# Designing a nanobody against the PhiH1 repressor-like protein

The target is the PhiH1 repressor-like protein from Halobacteria.

Target sequence: MRLSGDFMVICDERILEYLSENETGTPKQMEDSGLVRFSRSYITQRAKVLLNHGMLRHLGNGVYTLSEEGQQYLDGELDAATLEPKEE

Starting nanobody binder, numbered sequentially along the chain: QVQLVESGGGLVQAGGSLRLSCAASGFTVSTYLNNWFRRAPGKEREFVAAIARKRGRTFYTDSVQGRFTISRDHAKNTVSLQMNSLRPEDTAVYYCAAFQVGRPRGFDYWGQGTRVTVSA

All structures and binding effects here are computed predictions, and none has been tested by experiment.

## Step 1: Arg55→Phe/Asp108→Pro

Problem. Binder Arg55, in CDR2, hydrogen-bonds to target Asn22, and binder Asp108, in CDR3, forms a salt bridge with target Arg57. If we swap in Arg55→Phe/Asp108→Pro, does the binder hold on any differently?

Solution. Yes, it is predicted to lose hold, so the starting design stays. No reliable pose emerges, but neither new side chain could reproduce the polar contact it replaces.

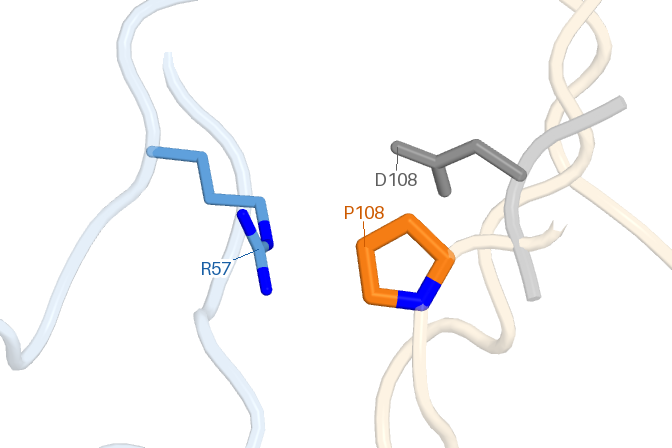
Asp108→Pro near target Arg57, with the old side chain gray, the new one orange and the target blue. Only one of the repeated predictions is pictured each time, with dashes for its possible hydrogen bonds; some don't hold up in repeat predictions, and the text doesn't count them.

## Step 2: Leu33→Lys/Ala50→Arg/Arg103→Lys/Asp108→Thr

Problem. Binder Leu33, in CDR1, rests against target Thr24 and Leu59, and binder Ala50 grazes the latter. Binder Arg103 meets target Gln71, Asp75 and Glu77, while binder Asp108 pairs with target Arg57. Do these four mutations leave binding better or worse?

Solution. Worse, by prediction, and they are dropped. The new arrangement is uncertain, though placing two positive charges near a target leucine is plausibly costly.

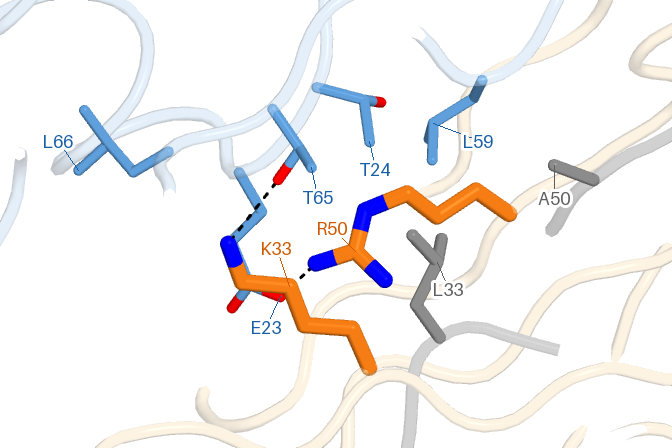
Leu33→Lys/Ala50→Arg near target Glu23, Thr24 and Leu59.

## Step 3: Arg53→Tyr/Arg57→Lys

Problem. In CDR2, binder Arg53 holds target Glu23 through packing, a backbone hydrogen bond and a salt bridge. Binder Arg57 hydrogen-bonds to target Asn22. How does Arg53→Tyr/Arg57→Lys rate?

Solution. Most likely harmful, the model predicts, so we keep the starting design. The variant cannot be placed confidently. Tyrosine's bulk or lysine's shorter reach may be responsible.

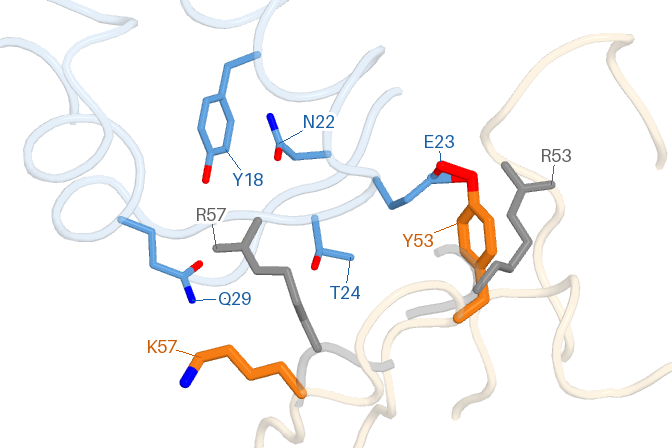
Arg53→Tyr/Arg57→Lys near target Asn22, Glu23 and Thr24.

## Step 4: Asn35→Asp/Arg53→Lys

Problem. Binder Asn35, in CDR1, brushes target Leu59, and binder Arg53 forms its salt bridge with target Glu23. Does Asn35→Asp/Arg53→Lys weaken the interaction?

Solution. No, the predicted interaction tightens, making this the best design so far. Binder Lys53 loses the salt bridge but keeps the packing and backbone bond, while Asp35 stays peripheral. Binder Phe47 leaves target Leu59, and binder Gly102 gains a hydrogen bond to target Leu66, backbone to backbone. That bond may outweigh the losses, although neither mutation can be credited alone.

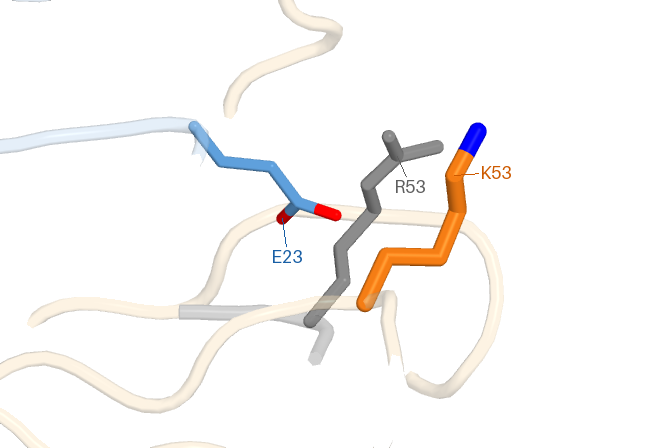
Arg53→Lys beside target Glu23.

## Step 5: Ala52→Gly/Lys53→Arg/Arg55→Gly

Problem. Binder Ala52 and Lys53 lie against target Glu23, while binder Arg55 now has no stable partner. If we swap in these three CDR2 mutations, does the binder's hold change?

Solution. Yes, its predicted hold falls sharply, and the step 4 design stays. Binder Arg53 keeps the backbone bond, but binder positions 52, 53 and 101 all lose their packing against target Glu23. Two glycines may also make the loop too flexible.

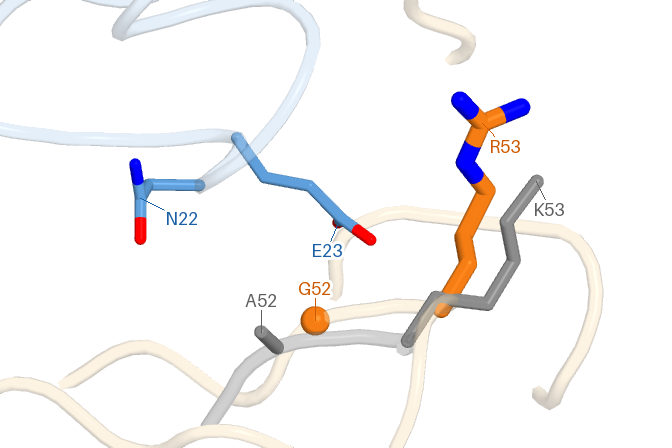
Ala52→Gly/Lys53→Arg near target Asn22 and Glu23.

## Step 6: Arg55→Leu/Val101→Phe

Problem. Binder Arg55 makes no lasting contact, and binder Val101, in CDR3, packs against target Glu23. Is Arg55→Leu/Val101→Phe better or worse than the best design so far?

Solution. Far worse in predicted binding, so it is discarded. Without a dependable pose, we can only suspect that a phenyl ring overfills the valine's space.

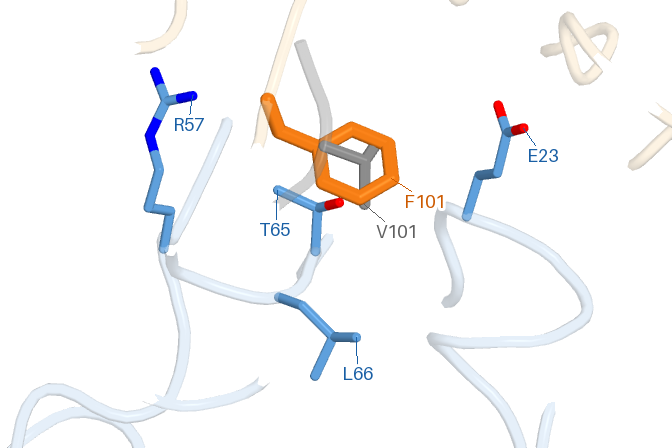
Val101→Phe near target Glu23, Thr65 and Leu66.

## Step 7: Ala52→Leu/Arg57→Asn/Val101→Leu/Arg103→Ala

Problem. Binder Ala52 and Val101 contact target Glu23, binder Arg57 bonds to target Asn22, and binder Arg103 now only skims target Glu68. How does this combination rate?

Solution. Very harmful, by prediction, and it is set aside. The model settles on no clear complex. Two larger side chains might crowd target Glu23, and asparagine might fall short of target Asn22.

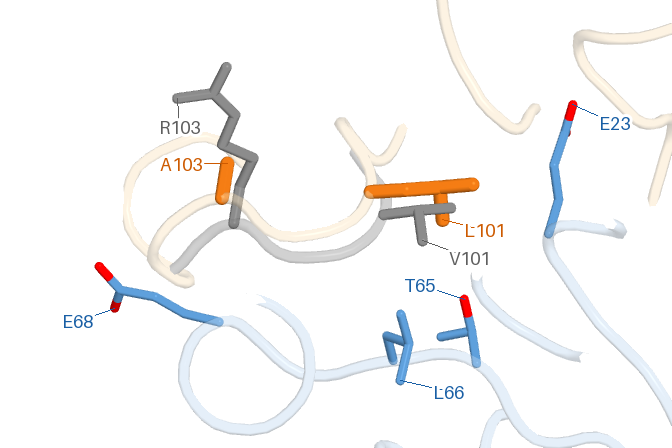
Val101→Leu/Arg103→Ala near target Glu23 and Glu68.

## Step 8: Ala50→Arg/Phe59→Thr/Phe99→Trp/Arg105→Ile

Problem. Binder Phe59 leans on target Thr24, which binder Ala50 just reaches. Binder Phe99 rests on target Leu59, and binder Arg105 sits near the similarly charged target Arg57. Do these mutations weaken the interaction?

Solution. Yes, greatly in the prediction, so none is kept. The pose is unresolved. Added bulk at binder positions 50 and 99 may outweigh any relief from charge repulsion.

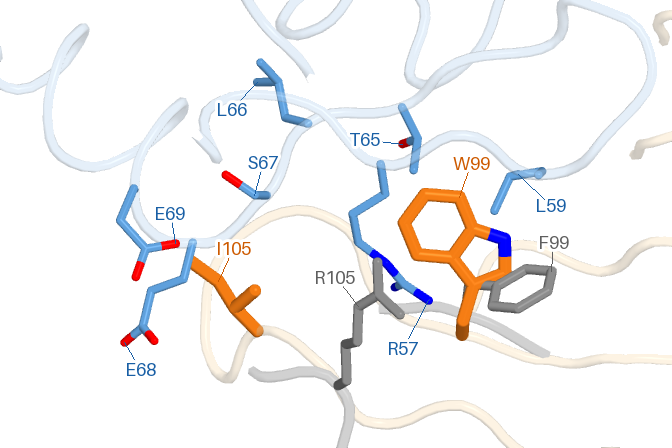
Phe99→Trp/Arg105→Ile laid onto the earlier design's pose, near target Arg57, Leu59 and Glu68.

## Step 9: Asp35→Asn/Phe59→Leu/Phe99→Ile/Gly102→Asp

Problem. Target Leu59 meets binder Phe99 and, faintly, binder Asp35. Binder Phe59 contacts target Thr24, and binder Gly102 bonds to the backbone of target Leu66. With these four swaps, does the binder hold on differently?

Solution. Yes, it is predicted to hold on better, and all four carry forward. Binder Leu59 packs against target Gln29, binder Ile99 grazes target Arg57, and binder Asn35 remains marginal. Binder Asp102 loses the backbone bond, but binder Arg103 gains a salt bridge to target Glu68, and binder Arg105 settles against target Leu66 and Ser67. This rearrangement of CDR3 may explain the gain.

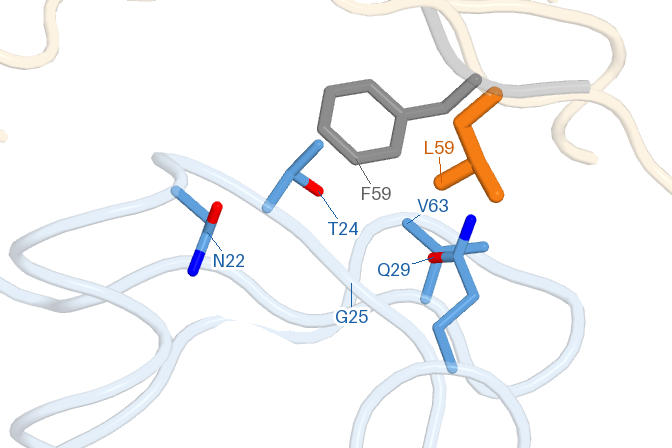
Phe59→Leu near target Thr24, Gln29 and Val63.

## Step 10: Leu59→Thr/Pro104→Lys

Problem. Binder Leu59 rests against target Gln29, and binder Pro104 lightly touches target Glu68. Does Leu59→Thr/Pro104→Lys leave binding better or worse?

Solution. Much worse, as computed, so the step 9 design stays. Binder Thr59 hydrogen-bonds to target Thr24, and binder Ala52 and Gln100 gain contacts with target Glu23 and Arg57, respectively. However, the contacts just gained by binder Arg103 and Arg105 disappear. Proline's rigidity may have been organizing that loop.

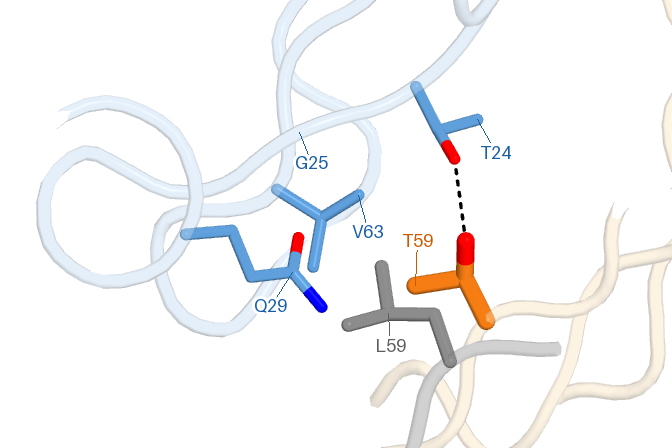
Leu59→Thr near target Thr24, Gln29 and Val63.

## Step 11: Thr31→Asp/Gln100→Arg/Asp102→Gly

Problem. Binder Thr31, in CDR1, and Gln100 and Asp102, in CDR3, have no consistent target contacts. How do their replacements rate?

Solution. Probably harmful, according to the model, and they are not adopted. Binder Arg100 brushes target Arg57, and binder Gly102 brushes target Glu68 and Gln71. Binder Arg103 and Arg105 again lose their step 9 gains, suggesting that residues without contacts can still position their neighbors.

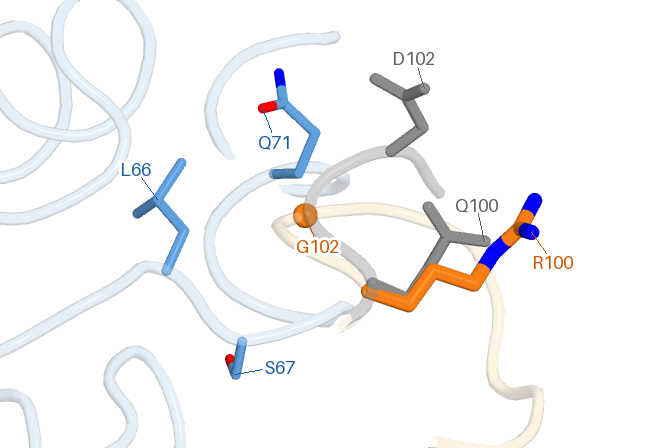
Gln100→Arg/Asp102→Gly near target Leu66, Ser67 and Gln71, with the old binder laid onto the new pose.

## Step 12: Gln100→Arg/Asp102→Gly/Arg103→Ala

Problem. Binder Gln100 and Asp102 lack steady partners. Binder Arg103 packs against target Glu68, Gln71 and Gln72 and forms salt bridges with target Glu68, Asp75 and Glu77. Does this trio of mutations weaken the interaction?

Solution. No, the modeled interaction tightens, and this becomes the best design so far. Binder Ala103 hardly reaches target Glu68, binder Arg100 stays unengaged, and binder Arg105 loses contacts along target residues 66 to 68. In exchange, binder Gly102 regains its backbone bond to target Leu66, binder Phe47 returns to target Leu59, and binder Ala52 and Lys53 close on target Glu23.

Step 11 shares two of these mutations, so the difference lies in adding Arg103→Ala, omitting Thr31→Asp, or both. A small residue may let the loop seat more closely.

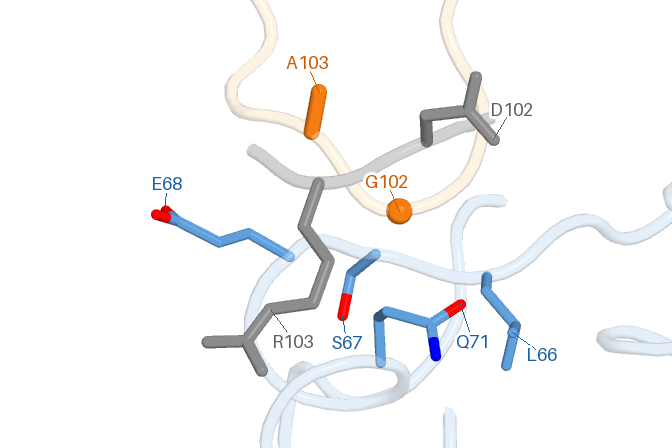
Asp102→Gly/Arg103→Ala near target Leu66, Glu68 and Gln71, with the old binder laid onto the new pose.

## Step 13: Arg57→Met/Gly102→Pro/Pro104→Ile

Problem. Binder Arg57 bonds to the backbones of target Asn22 and Thr24, and binder Gly102 to that of target Leu66. Binder Pro104 rests on target Glu68. Do these swaps change the binder's hold?

Solution. Yes, its predicted hold is far weaker, so the step 12 design stays. Binder Pro102 and Ile104 both contact target Glu68, and binder Ala103 gains backbone bonds to target Leu66 and Glu68. Yet binder Met57 only grazes target Asn22, and binder Phe47 leaves target Leu59. Losing arginine's hydrogen bonds is a plausible cost.

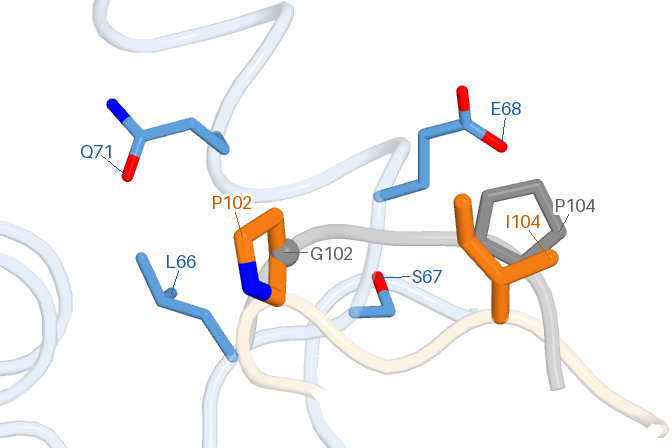
Gly102→Pro/Pro104→Ile near target Leu66, Glu68 and Gln71.

## Step 14: Leu59→Tyr/Val101→Tyr/Ala103→Ser

Problem. Binder Leu59 contacts target Gln29 and Val63, binder Val101 contacts target Glu23, and binder Ala103 skims target Glu68. Is binding better or worse after these mutations?

Solution. Far worse, by prediction, and they are dropped. No trustworthy pose shows why, but the tyrosines may be too large, echoing the aromatic substitution in step 6.

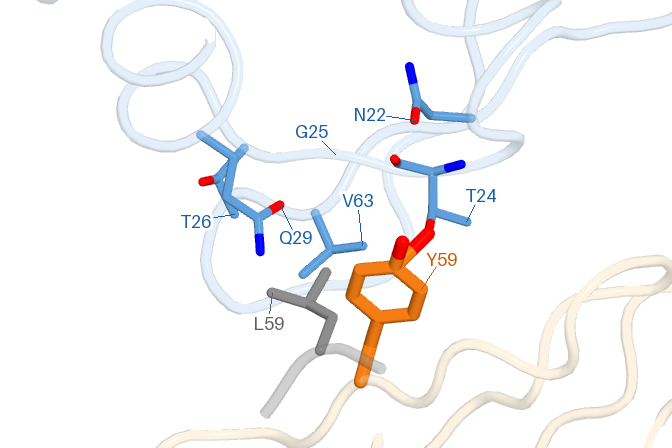
Leu59→Tyr near target Thr24, Gln29 and Val63.

## Step 15: Arg55→Glu/Arg57→Lys/Val101→Leu

Problem. Binder Arg55 has no regular partner, binder Arg57 bonds to the target backbone at Asn22 and Thr24, and binder Val101 meets target Glu23. How does this set rate?

Solution. Likely harmful to predicted binding, so it is not kept. Binder Glu55 stays free and Leu101 keeps the packing, but Lys57 bonds only to target Asn22. The bond from binder Gly102 to target Leu66 also goes. Lysine probably cannot match arginine's spread of donors, and leucine may nudge CDR3.

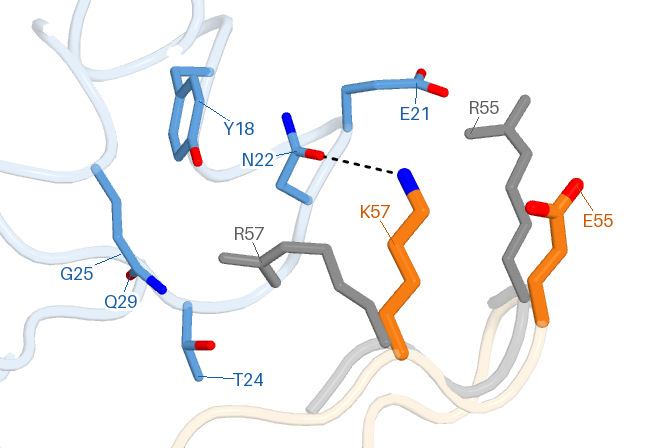
Arg55→Glu/Arg57→Lys near target Glu21, Asn22 and Thr24.

## Step 16: Arg105→Asn/Asp108→Gly

Problem. Target Arg57 lies near the like charge of binder Arg105 and forms a salt bridge with binder Asp108. Does Arg105→Asn/Asp108→Gly weaken the interaction?

Solution. Yes, the computed interaction weakens, and the pair is rejected. Binder Asn105 scarcely meets target Arg57, and binder Gly108 has no stable contact. Binder Arg57 loses its bond to target Asn22, and binder Val101 leaves target Glu23. The salt bridge seems to be worth more than removing the repulsion.

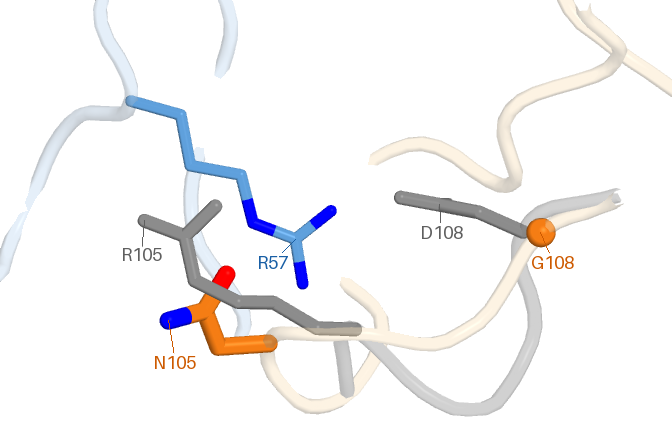
Arg105→Asn/Asp108→Gly beside target Arg57.

## Step 17: Leu33→Phe/Gly102→Lys/Ala103→Asp/Pro104→Leu

Problem. Binder Leu33 contacts target Thr24, and binder Gly102 bonds to target Leu66. Target Glu68 meets binder Pro104 and, lightly, binder Ala103. Does this variant hold on any differently?

Solution. Yes, it is expected to hold far less well and is discarded. Its placement is uncertain. Replacing glycine and proline could reshape CDR3, while the new aspartate could repel target Glu68.

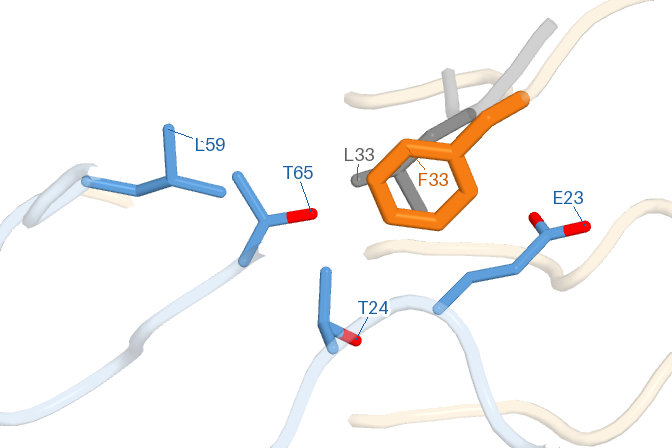
Leu33→Phe near target Glu23, Thr24 and Leu59.

## Step 18: Lys53→Arg/Gly102→His/Pro104→Arg

Problem. Binder Lys53 engages target Glu23, binder Gly102 bonds to target Leu66, and binder Pro104 lies against target Glu68. Do these mutations leave binding better or worse than in the best design so far?

Solution. Far worse, the model predicts, so they are not adopted. Binder Arg53 and Arg104 gain salt bridges to target Glu23 and Glu77, respectively, and binder His102 bonds to target Gln71. However, the bonds to the target backbone at Leu66 and Asn22 vanish, and binder Phe47 leaves target Leu59 and Gly60. The new charge pairs apparently cannot compensate for a poorer fit.

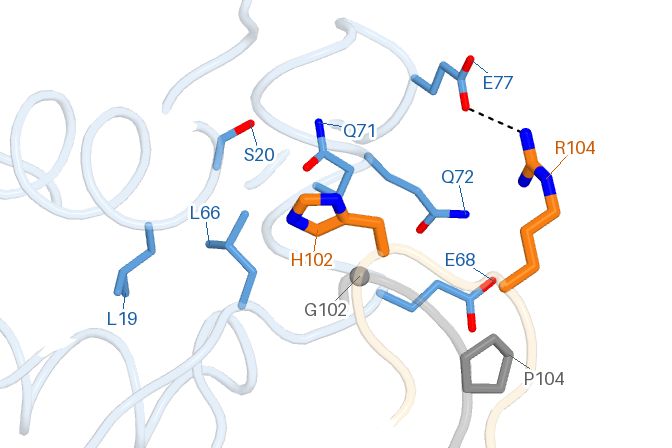
Gly102→His/Pro104→Arg near target Leu66, Glu68, Gln71 and Glu77.

## The final design: Arg53→Lys/Phe59→Leu/Phe99→Ile/Gln100→Arg/Arg103→Ala

The best design overall comes from step 12. It is predicted to bind far better than the start, with moderate confidence in the modeled interface.

Final sequence: QVQLVESGGGLVQAGGSLRLSCAASGFTVSTYLNNWFRRAPGKEREFVAAIAKKRGRTLYTDSVQGRFTISRDHAKNTVSLQMNSLRPEDTAVYYCAAIRVGAPRGFDYWGQGTRVTVSA

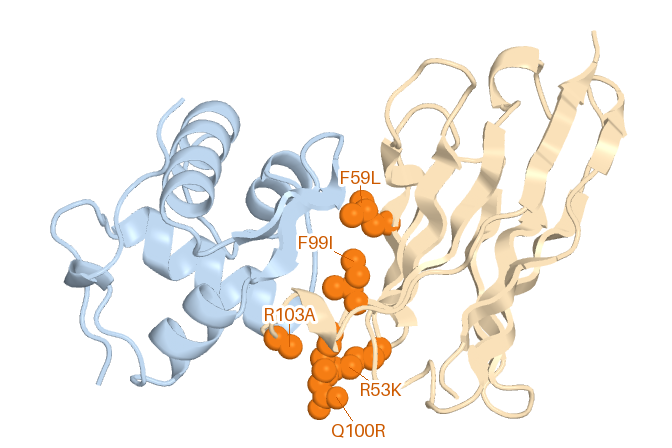
The final complex, with the target pale blue, the binder pale orange and side chains that differ from the start as orange spheres.

## What this target wants from a binder

Because the mutations come in groups, preferences at single positions are inferences. Around target Glu23, the predictions favor compact binder Ala52 and Val101, with backbone hydrogen bonds from binder Lys53 and Lys54, the latter also pairing with target Glu21. They favor arginine at binder position 57, long enough to bond to the target backbone at Asn22 and Thr24.

Hydrophobic side chains supply much of the modeled packing. Binder framework residues Phe37 and Phe47 join Ile99 around target Leu59, binder Leu33 meets target Thr24, and binder Leu59 meets target Gln29 and Val63.

In CDR3, the predictions favor small Gly102 and Ala103 followed by rigid Pro104, allowing a backbone bond to target Leu66 and packing against target Glu68. They also favor keeping the acidic binder Asp108 opposite target Arg57.

They disfavor combinations that enlarge binder position 101, put arginine at binder position 50, or replace binder Leu33, Arg57, Pro104 or Asp108. Extra salt bridges appear to be a poor trade when they cost backbone bonds and close packing.